A binder for this site on a hydrolase has to satisfy two kinds of chemistry at once. A helix displays greasy leucine and isoleucine side chains among polar and acidic ones, while the neighboring loops offer a phenylalanine, charged groups and exposed backbone. The problem is to cover the nonpolar surface while finding partners for the polar groups around it.

The target sequence is: MIIAVDFDGTLHTGQWPTIGATTPYAVEVMNKLKADGHYLVIWTCRAGDQLTEAINWLQEKGIPFNRINDNHPESVAKYGGNARKVYADLYIDDKQVGGLPPWRDIYEMLGHEEK

The starting binder, a nanobody, is: QVQLVESGGGLVQAGGSLRLSCAASGAVSRLINTTWFRQAPGKEREFVAAVRASNGKTTYLPSVKGRFTISRDNAKNTVYLQMSSLKPEDTAVYYCGGVAYTGDDYYSVEQYWGQGTQVTVSS

This is the structural model for those sequences.
């Protein structure tokens, strides 16, 4: 699946523009999602130097991703363009309706997608 | 759009040195950073060092700081990892990674990987 994952408030608990501690189990679950073969897109409002800092932090924490703020190439080919909205099968964001579930619950929910 | 090719891995005795190279080609002007990772058997890929394209700022994994040096040769579009005082626990496949903008909007970013080069440190 294509999974879009927010950065601030989702992967770390700091207050923008500061990057804080990793959200509990976020590193573990993101690595499991990649190992399961999912395509991971980081979808963030960060730009410029703040985006560069986030990228360095993701790499230092061992959080995997395929792209940031961009569509999967197959989505671009299918829809004949690269819209500003990131298309994903699922969206993980602390601002989603109901808030961000614990990351371990997120993984269990995604493990049932194949049913 | 960016191709990365690692070289320089091999077998070395503990306390020895190796220099890894990561040659970049393609849309290299869009690179944000170039990064070395490593992965030992049965372990997750681990960040080792990074260098920013714009200003040369470097960041290191604490356990390699002082022993490893990342550097960039802009004329050759090549990033080096100079490894010194090598320990058996440094044994891993070392990967070059790069992050680049995919267009001129400075929003879209893609991650690129090299093939990996084996580093083996014998006791």
């Amino acid at each position: 699946m294509i999974i879009a994952v927010d950065f601030d408030g989702t992967l770390h608990t700091g207050q923008w523009p500061t990057i804080g501690a990793t959200t509990p189990y976020a590193v573990e679950v993101m690595n499991k999602l990649k190992a399961d073969g999912h395509y991971l897109v980081i979808w963030t409002c960060r730009a410029g130097d703040q985006l560069t800092e986030a990228i360095n932090w993701l790499q230092e924490k061992g959080i995997p991703f395929n792209r940031i703020n961009d569509n999967h190439p197959e989505s671009v080919a299918k829809y004949g363009g690269n819209a500003r909205k990131v298309y994903a099968d699922l969206y993980i964001d602390d601002k989603q309706v109901g808030g961000l579930p614990p990351w371990r619950d997120i993984y269990e929910m995604l493990g049932h997608e194949e049913k | 759009q960016v191709q990365l090719v690692e070289s320089g891995g091999g077998l070395v005795q503990a306390g020895g040195s190796l220099r890894l190279s990561c040659a970049a080609s393609g849309a290299v002007s869009r690179l944000i950073n170039t990064t070395w990772f490593r992965q030992a058997p049965g372990k997750e890929r681990e960040f080792v060092a990074a260098v920013r394209a714009s200003n040369g700022k470097t960041t290191y994994l604490p356990s390699v700081k002082g022993r490893f040096t990342i550097s960039r040769d802009n004329a050759k579009n090549t990033v080096y990892l100079q490894m010194s005082s090598l320990k058996p626990e440094d044994t891993a496949v070392y990967y070059c990674g790069g992050v680049a903008y995919t267009g001129d909007d400075y929003y879209s970013v893609e991650q690129y990987w090299g093939q990996g080069t084996q580093v083996t440190v014998s006791s």

All structures and binding effects here are computed estimates, and none has been tested by experiment. Residues are numbered sequentially along each chain, not by an antibody scheme.

At the start, the binder's CDR1, CDR2 and framework F47 meet the target helix, at residues from T52 to E60. CDR3 reaches L51 and I55 on that helix and runs along the target loop from F65 to D70. Each variant is built on the best design so far, the incumbent, and is compared with it.

With Y101L+E110Y, predicted binding weakens. In the incumbent's CDR3, Y101 rests on target L51, and E110 forms a salt bridge with target R67. The replacements remove an aromatic ring from the first position and the negative charge from the second. The variant has no reliably modeled placement, so either loss could be responsible, and the starting design stays.

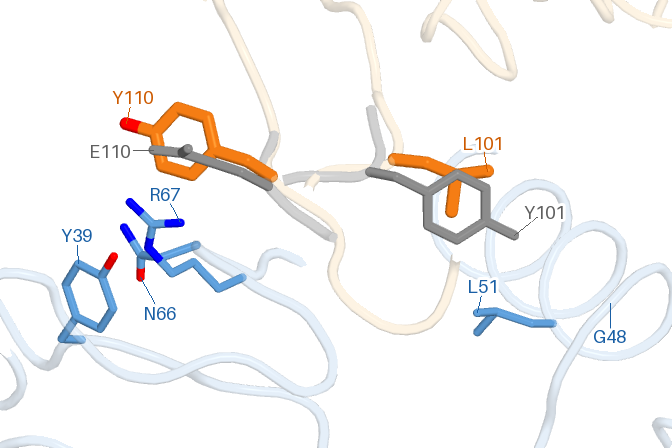
Y101L+E110Y is shown near target L51 and R67, with old side chains in gray, new ones in orange and target residues in blue. Dashes in these pictures mark polar contacts in a single prediction; only those that persist from model to model count as bonds in the text.

Variant T35R+R52W is predicted to be strongly affinity-lowering. The binder's T35, in CDR1, hydrogen-bonds to target Q59, while its R52, in CDR2, only grazes target E53 and N56. Both new side chains are bulky and may crowd the helix, but the model settles on no dependable complex in which to check this.

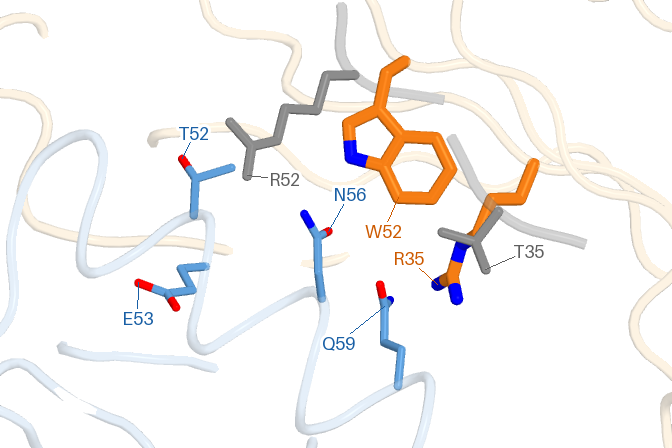
T35R+R52W is shown with target T52, E53, N56 and Q59.

E110P, within the binder's CDR3, strongly disfavors binding in the prediction. Proline cannot keep the salt bridge to target R67. It also constrains the backbone between binder V109 and Q111, which make main-chain hydrogen bonds to target I68 and N66. Lost charge and a distorted strand are both plausible causes, and the variant's position is too uncertain to separate them.

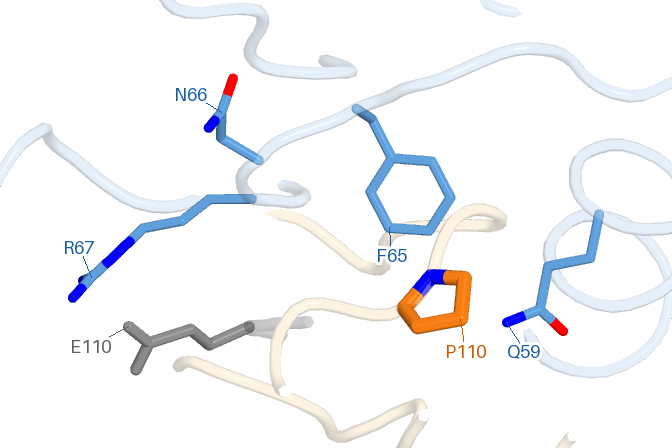
E110P, laid onto the earlier design's pose, is shown with target F65, N66 and R67.

If you make I32N+Y101W in this binder, expected binding stays about where it is. In CDR1, I32 lies against target T52 and I55, whereas asparagine hydrogen-bonds to T52. Tryptophan covers target L51 as tyrosine does, which suggests that another large aromatic can serve here. Binder Y107 gains contact with target A47, while binder S108 trades its hydrogen bond to the target N69 backbone for simple contact. With no net gain, the incumbent stays.

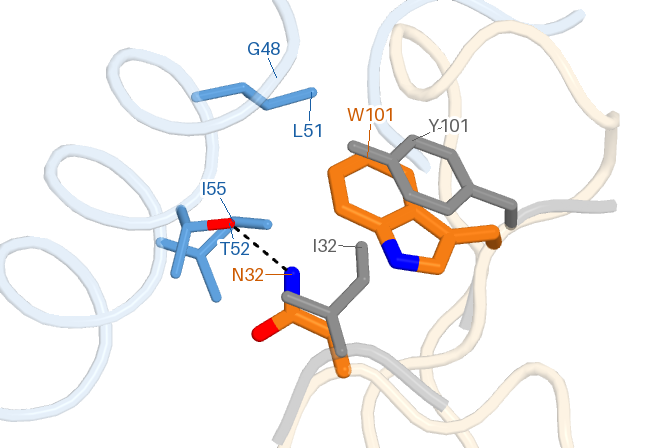
I32N+Y101W is shown with target G48, L51, T52 and I55.

For R52L+T59I, predicted affinity is much worse. These CDR2 replacements put hydrocarbon where binder R52 brushes target E53 and N56 and binder T59 lies against target E60. That polar, acidic stretch may be a poor match for greasy side chains, although no trustworthy structure emerges to show which replacement matters.

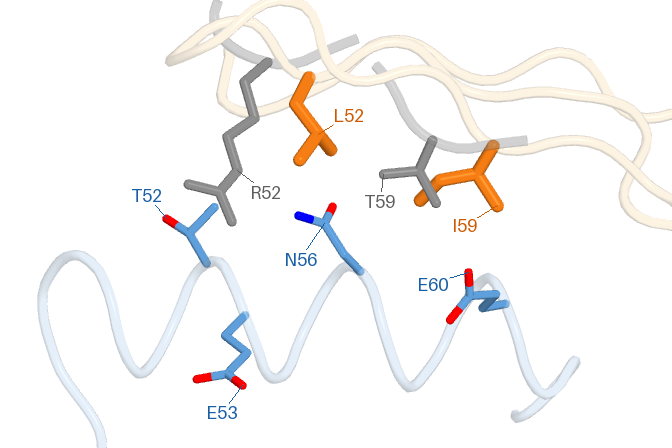
R52L+T59I is shown with target E53, N56 and E60.

With V99L, modeled binding weakens sharply. The binder's V99, at the base of CDR3, nestles among target I55, Q59 and F65. Leucine is also hydrophobic, but it is longer and branches farther out, and the model can no longer place the binder with confidence. The likely lesson is that this space has little room to spare.

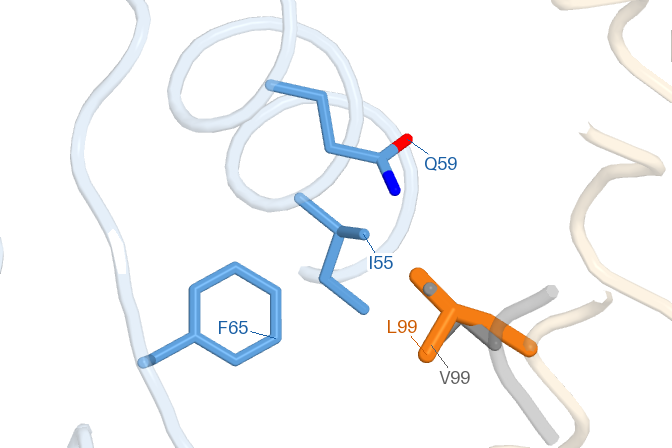
V99L is shown with target I55, Q59 and F65.

Variant I32V+Y106D is predicted to be strongly affinity-enhancing. Binder V32 keeps the contact with target T52 but lets go of I55. In CDR3, Y106 has no consistent partner, and aspartate only skims target A47, G48 and L51. Binder Y107 picks up target A47, and the hydrogen bond from binder T35 to target Q59 disappears. These modest shifts do not explain so large a gain. Both replacements enter the new incumbent.

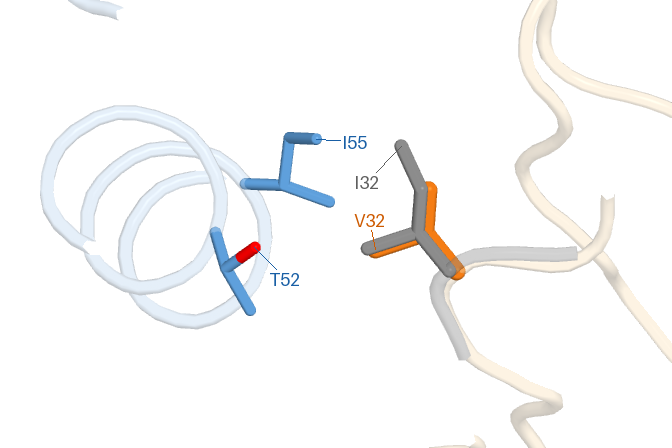
The I32V replacement is shown with target T52 and I55.

D106F+S108R, within CDR3, favors binding in the model. F106 makes a backbone-to-backbone hydrogen bond with target G48, so its part may be to shape the loop. R108 loses serine's hydrogen bond to the target N69 backbone but stays against target D70; the opposite charges may help, though no salt bridge appears. In CDR1, V32 reaches target I55, N33 touches target Q59, and T35 regains its bond to Q59. Some contacts lapse, including binder E44 with target N31. The pair is carried forward, with the credit undivided.

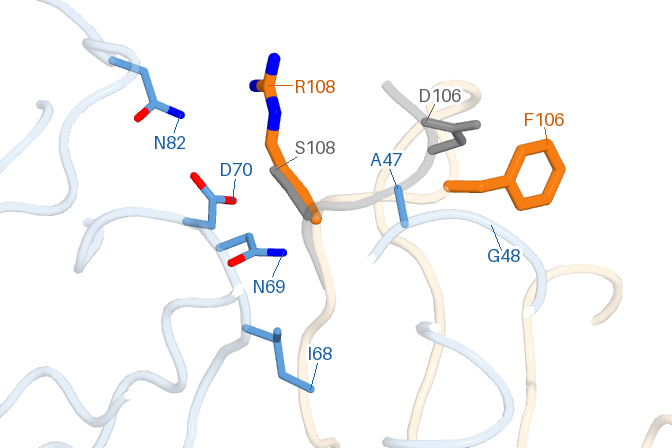
D106F+S108R is shown with target A47, G48, N69 and D70.

If you make V32I, restoring the original residue, predicted binding goes down. Isoleucine touches both target T52 and I55, where the incumbent's valine touches only I55, and binder T102 gains a hydrogen bond to target D70. However, binder R52 shifts toward target T52, giving up its contact with N56 and the salt bridge it has by now formed with E60. The extra carbon may unsettle the neighboring contacts. Valine stays, and this single replacement supports it as a contributor to the earlier gain.

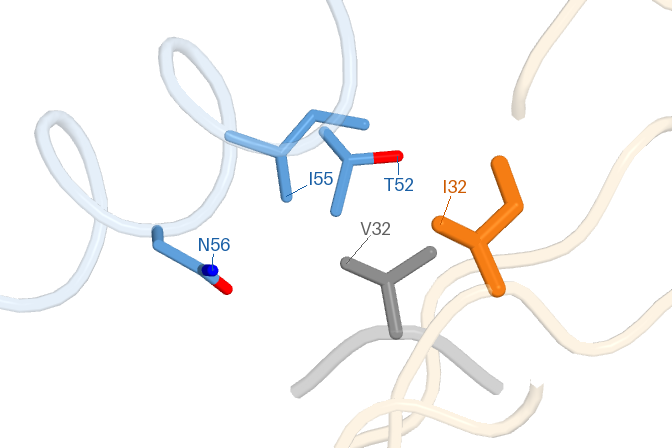
V32I is shown with target T52, I55 and N56.

For Y101V, expected affinity is far worse. In the present incumbent, binder Y101 lies across target L51 and I55 and hydrogen-bonds to the backbone of G48 and T52, as well as to the T52 side chain. Valine has neither the reach nor the hydroxyl, and no convincing complex forms. Since tryptophan was tolerated in an earlier pair, the broad aromatic surface may be the main requirement.

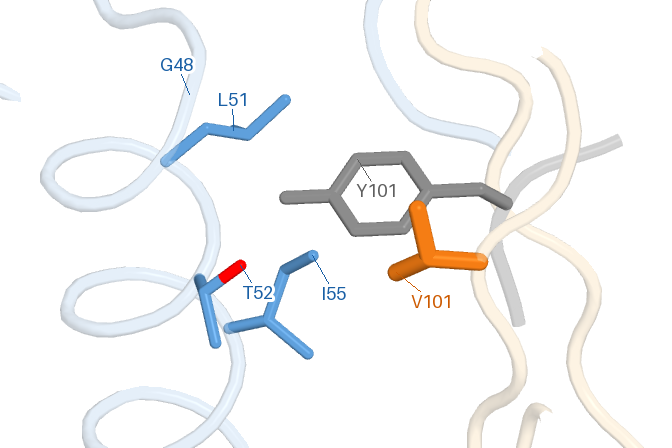
Y101V is shown with target G48, L51, T52 and I55.

With N33F+R108Y, predicted binding weakens greatly. In CDR1, phenylalanine lies on target I55 and Q59 but cannot make asparagine's hydrogen bond to target N56. Y108 touches target N69 and D70, without arginine's charge. Binder Y107 gains target R46, but binder V99 and Q111 lose their hold on target Q59, and binder T59 leaves target E60. The new rings apparently add surface contact at the expense of a better fit along the helix.

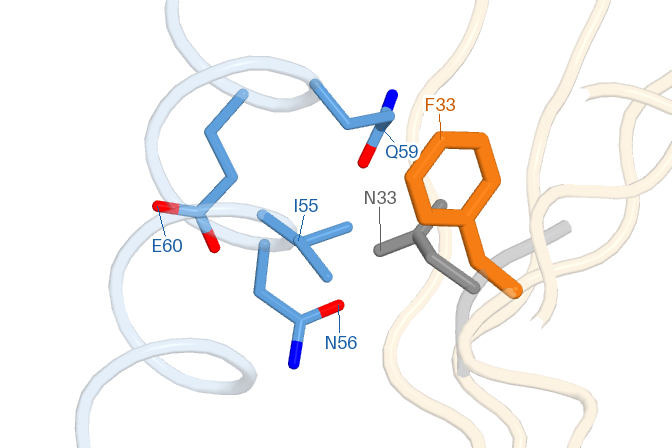
The N33F replacement is shown with target I55, N56 and Q59.

Variant V99A is predicted to be roughly affinity-preserving. Alanine keeps the contact with target F65 and gives up I55 and Q59, and binder T35 loses its hydrogen bond to Q59. Set beside the leucine result, this suggests that the position tolerates underfilling much better than overfilling. The incumbent keeps valine.

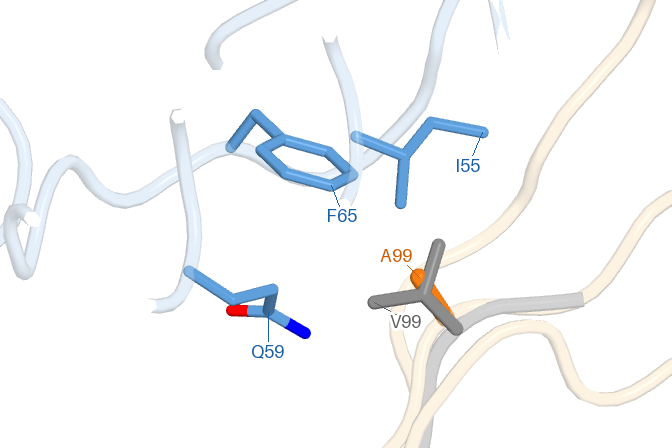
V99A is shown with target I55, Q59 and F65.

N33S, within CDR1, strongly disfavors modeled binding. Asparagine hydrogen-bonds to target N56 and lies against Q59, whereas the shorter serine makes only glancing contact with these residues and I55. Polarity alone is evidently not enough. Both serine and phenylalanine lose the bond to N56, which points to a need for the amide's particular reach and hydrogen-bonding geometry.

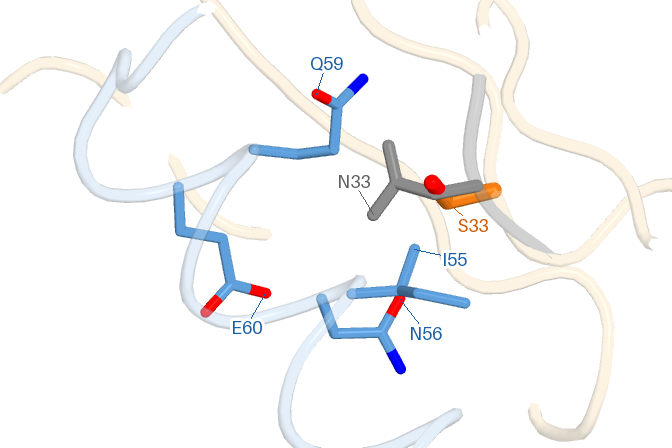
N33S is shown with target I55, N56 and Q59.

If you make Y101D+R108S, expected binding goes down steeply. Aspartate puts a short, charged group where the binder's ring covers target L51 and I55, and serine removes the positive charge beside target D70. The resulting arrangement is too uncertain to read. Position 101 is the likelier cause, since valine there is damaging on its own and earlier incumbents carried S108.

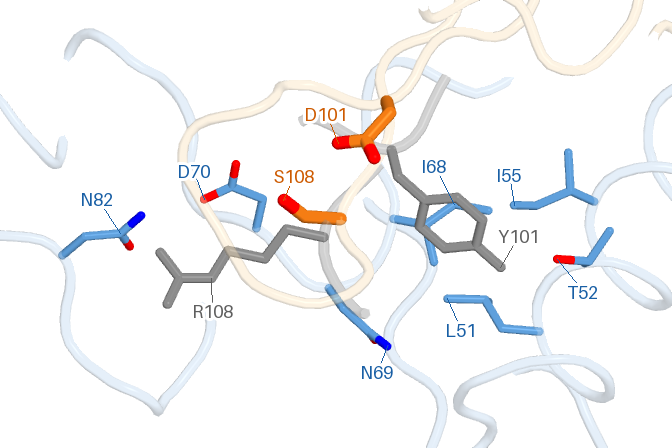
Y101D+R108S is shown with target L51, I55, N69 and D70.

For Y107L+R108Y, predicted affinity is worse. Binder Y107 rests on target A47 and N69, and its backbone hydrogen-bonds to N69; leucine retains only faint contact with target L51, I68 and N69. Y108 again lies on target N69 and D70. Binder Y101 and F106 both lose their hydrogen bonds to the target G48 backbone, suggesting that the pair loosens this part of CDR3 as a whole.

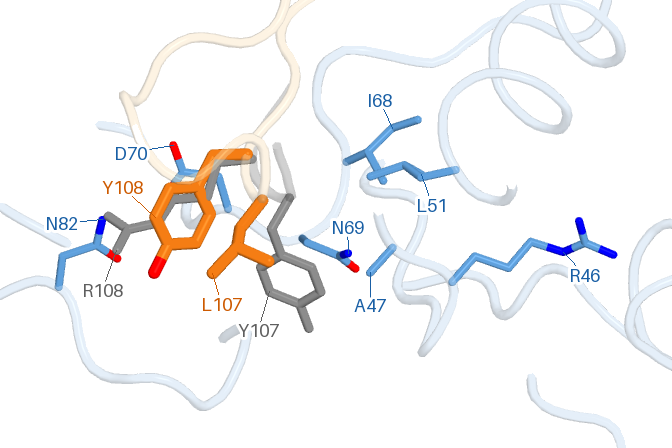
Y107L+R108Y is shown with target A47, L51, I68, N69 and D70.

With R52Q+Y107L, modeled binding weakens. This time L107 preserves the contact with target A47 and the backbone bond to N69. Neutral Q52, however, loses the salt bridge to target E60 and only grazes target T52 and N56. Binder V32, N33 and T59 also shed contacts with the helix, while T102 gains a bond to target D70. The lost charge is a reasonable suspect, but Y107L appears in two weaker variants and cannot be cleared.

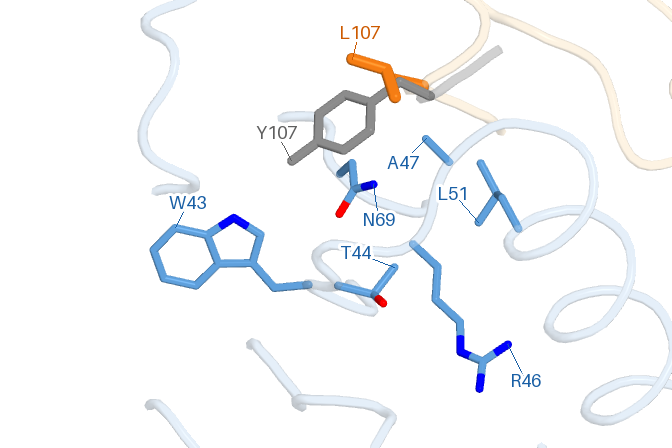
The Y107L replacement is shown with target T44, A47 and N69.

Variant V109A is predicted to be affinity-enhancing. In CDR3, alanine gives up valine's contact with target I55 but still touches I68 and keeps the main-chain hydrogen bond to it. Binder T35 now rests against target Q59 without hydrogen-bonding, and binder Q111 loses some contact with target N66. The contacts offer no clear reason for the gain, though a smaller side chain may let the strand sit more comfortably. A109 is carried forward.

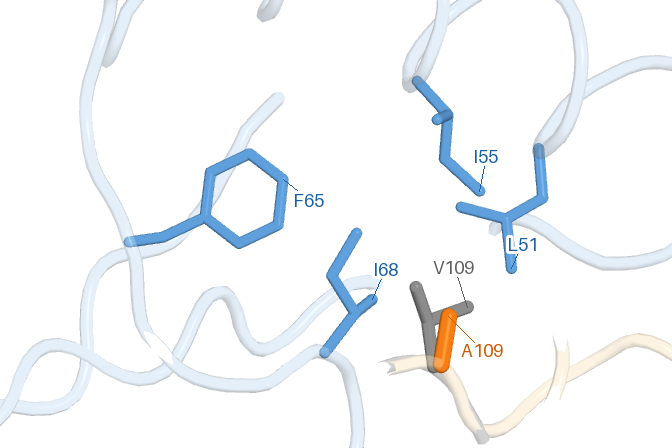
V109A is shown with target L51, I55, F65 and I68.

This last incumbent is the best design overall. It differs from the start by I32V+Y106F+S108R+V109A, has a confidently modeled interface, and is predicted to bind far better.

Its sequence is: QVQLVESGGGLVQAGGSLRLSCAASGAVSRLVNTTWFRQAPGKEREFVAAVRASNGKTTYLPSVKGRFTISRDNAKNTVYLQMSSLKPEDTAVYYCGGVAYTGDDFYRAEQYWGQGTQVTVSS

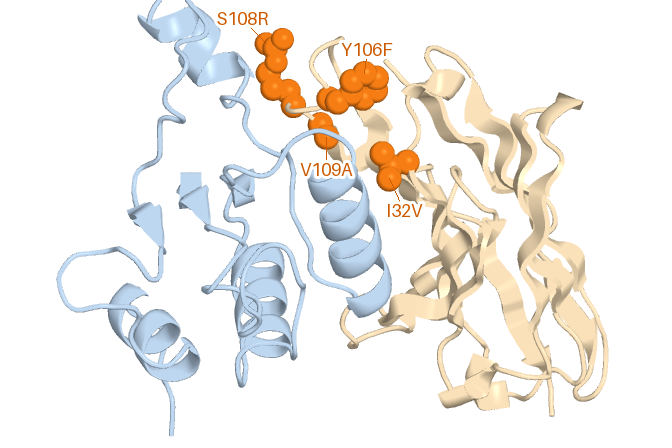
The whole final complex is shown with the target in pale blue, the binder in pale orange and the side chains that differ from the start as orange spheres.

Along the target helix, the predictions favor a large aromatic at binder position 101, covering L51 and I55, with tyrosine adding hydrogen bonds to G48 and T52. They also favor asparagine at binder position 33, facing target N56. Binder R52 opposite target E60, with T35 and T59 nearby, appears worth keeping, although these positions were changed only in pairs.

Along the target loops, the predictions favor a CDR3 whose backbone can hydrogen-bond to G48, N66, I68 and N69. Binder E110 complements target R67. Binder F106, Y107 and R108 suit the region around target A47, G48 and D70, though no variant isolates their individual contributions.

Around target I55, small side chains are preferred: valine over isoleucine at binder position 32, alanine over valine at 109, and valine or alanine at 99. The predictions argue against extra bulk at those positions, proline at 110, a short side chain at 101, and loss of the amide at 33.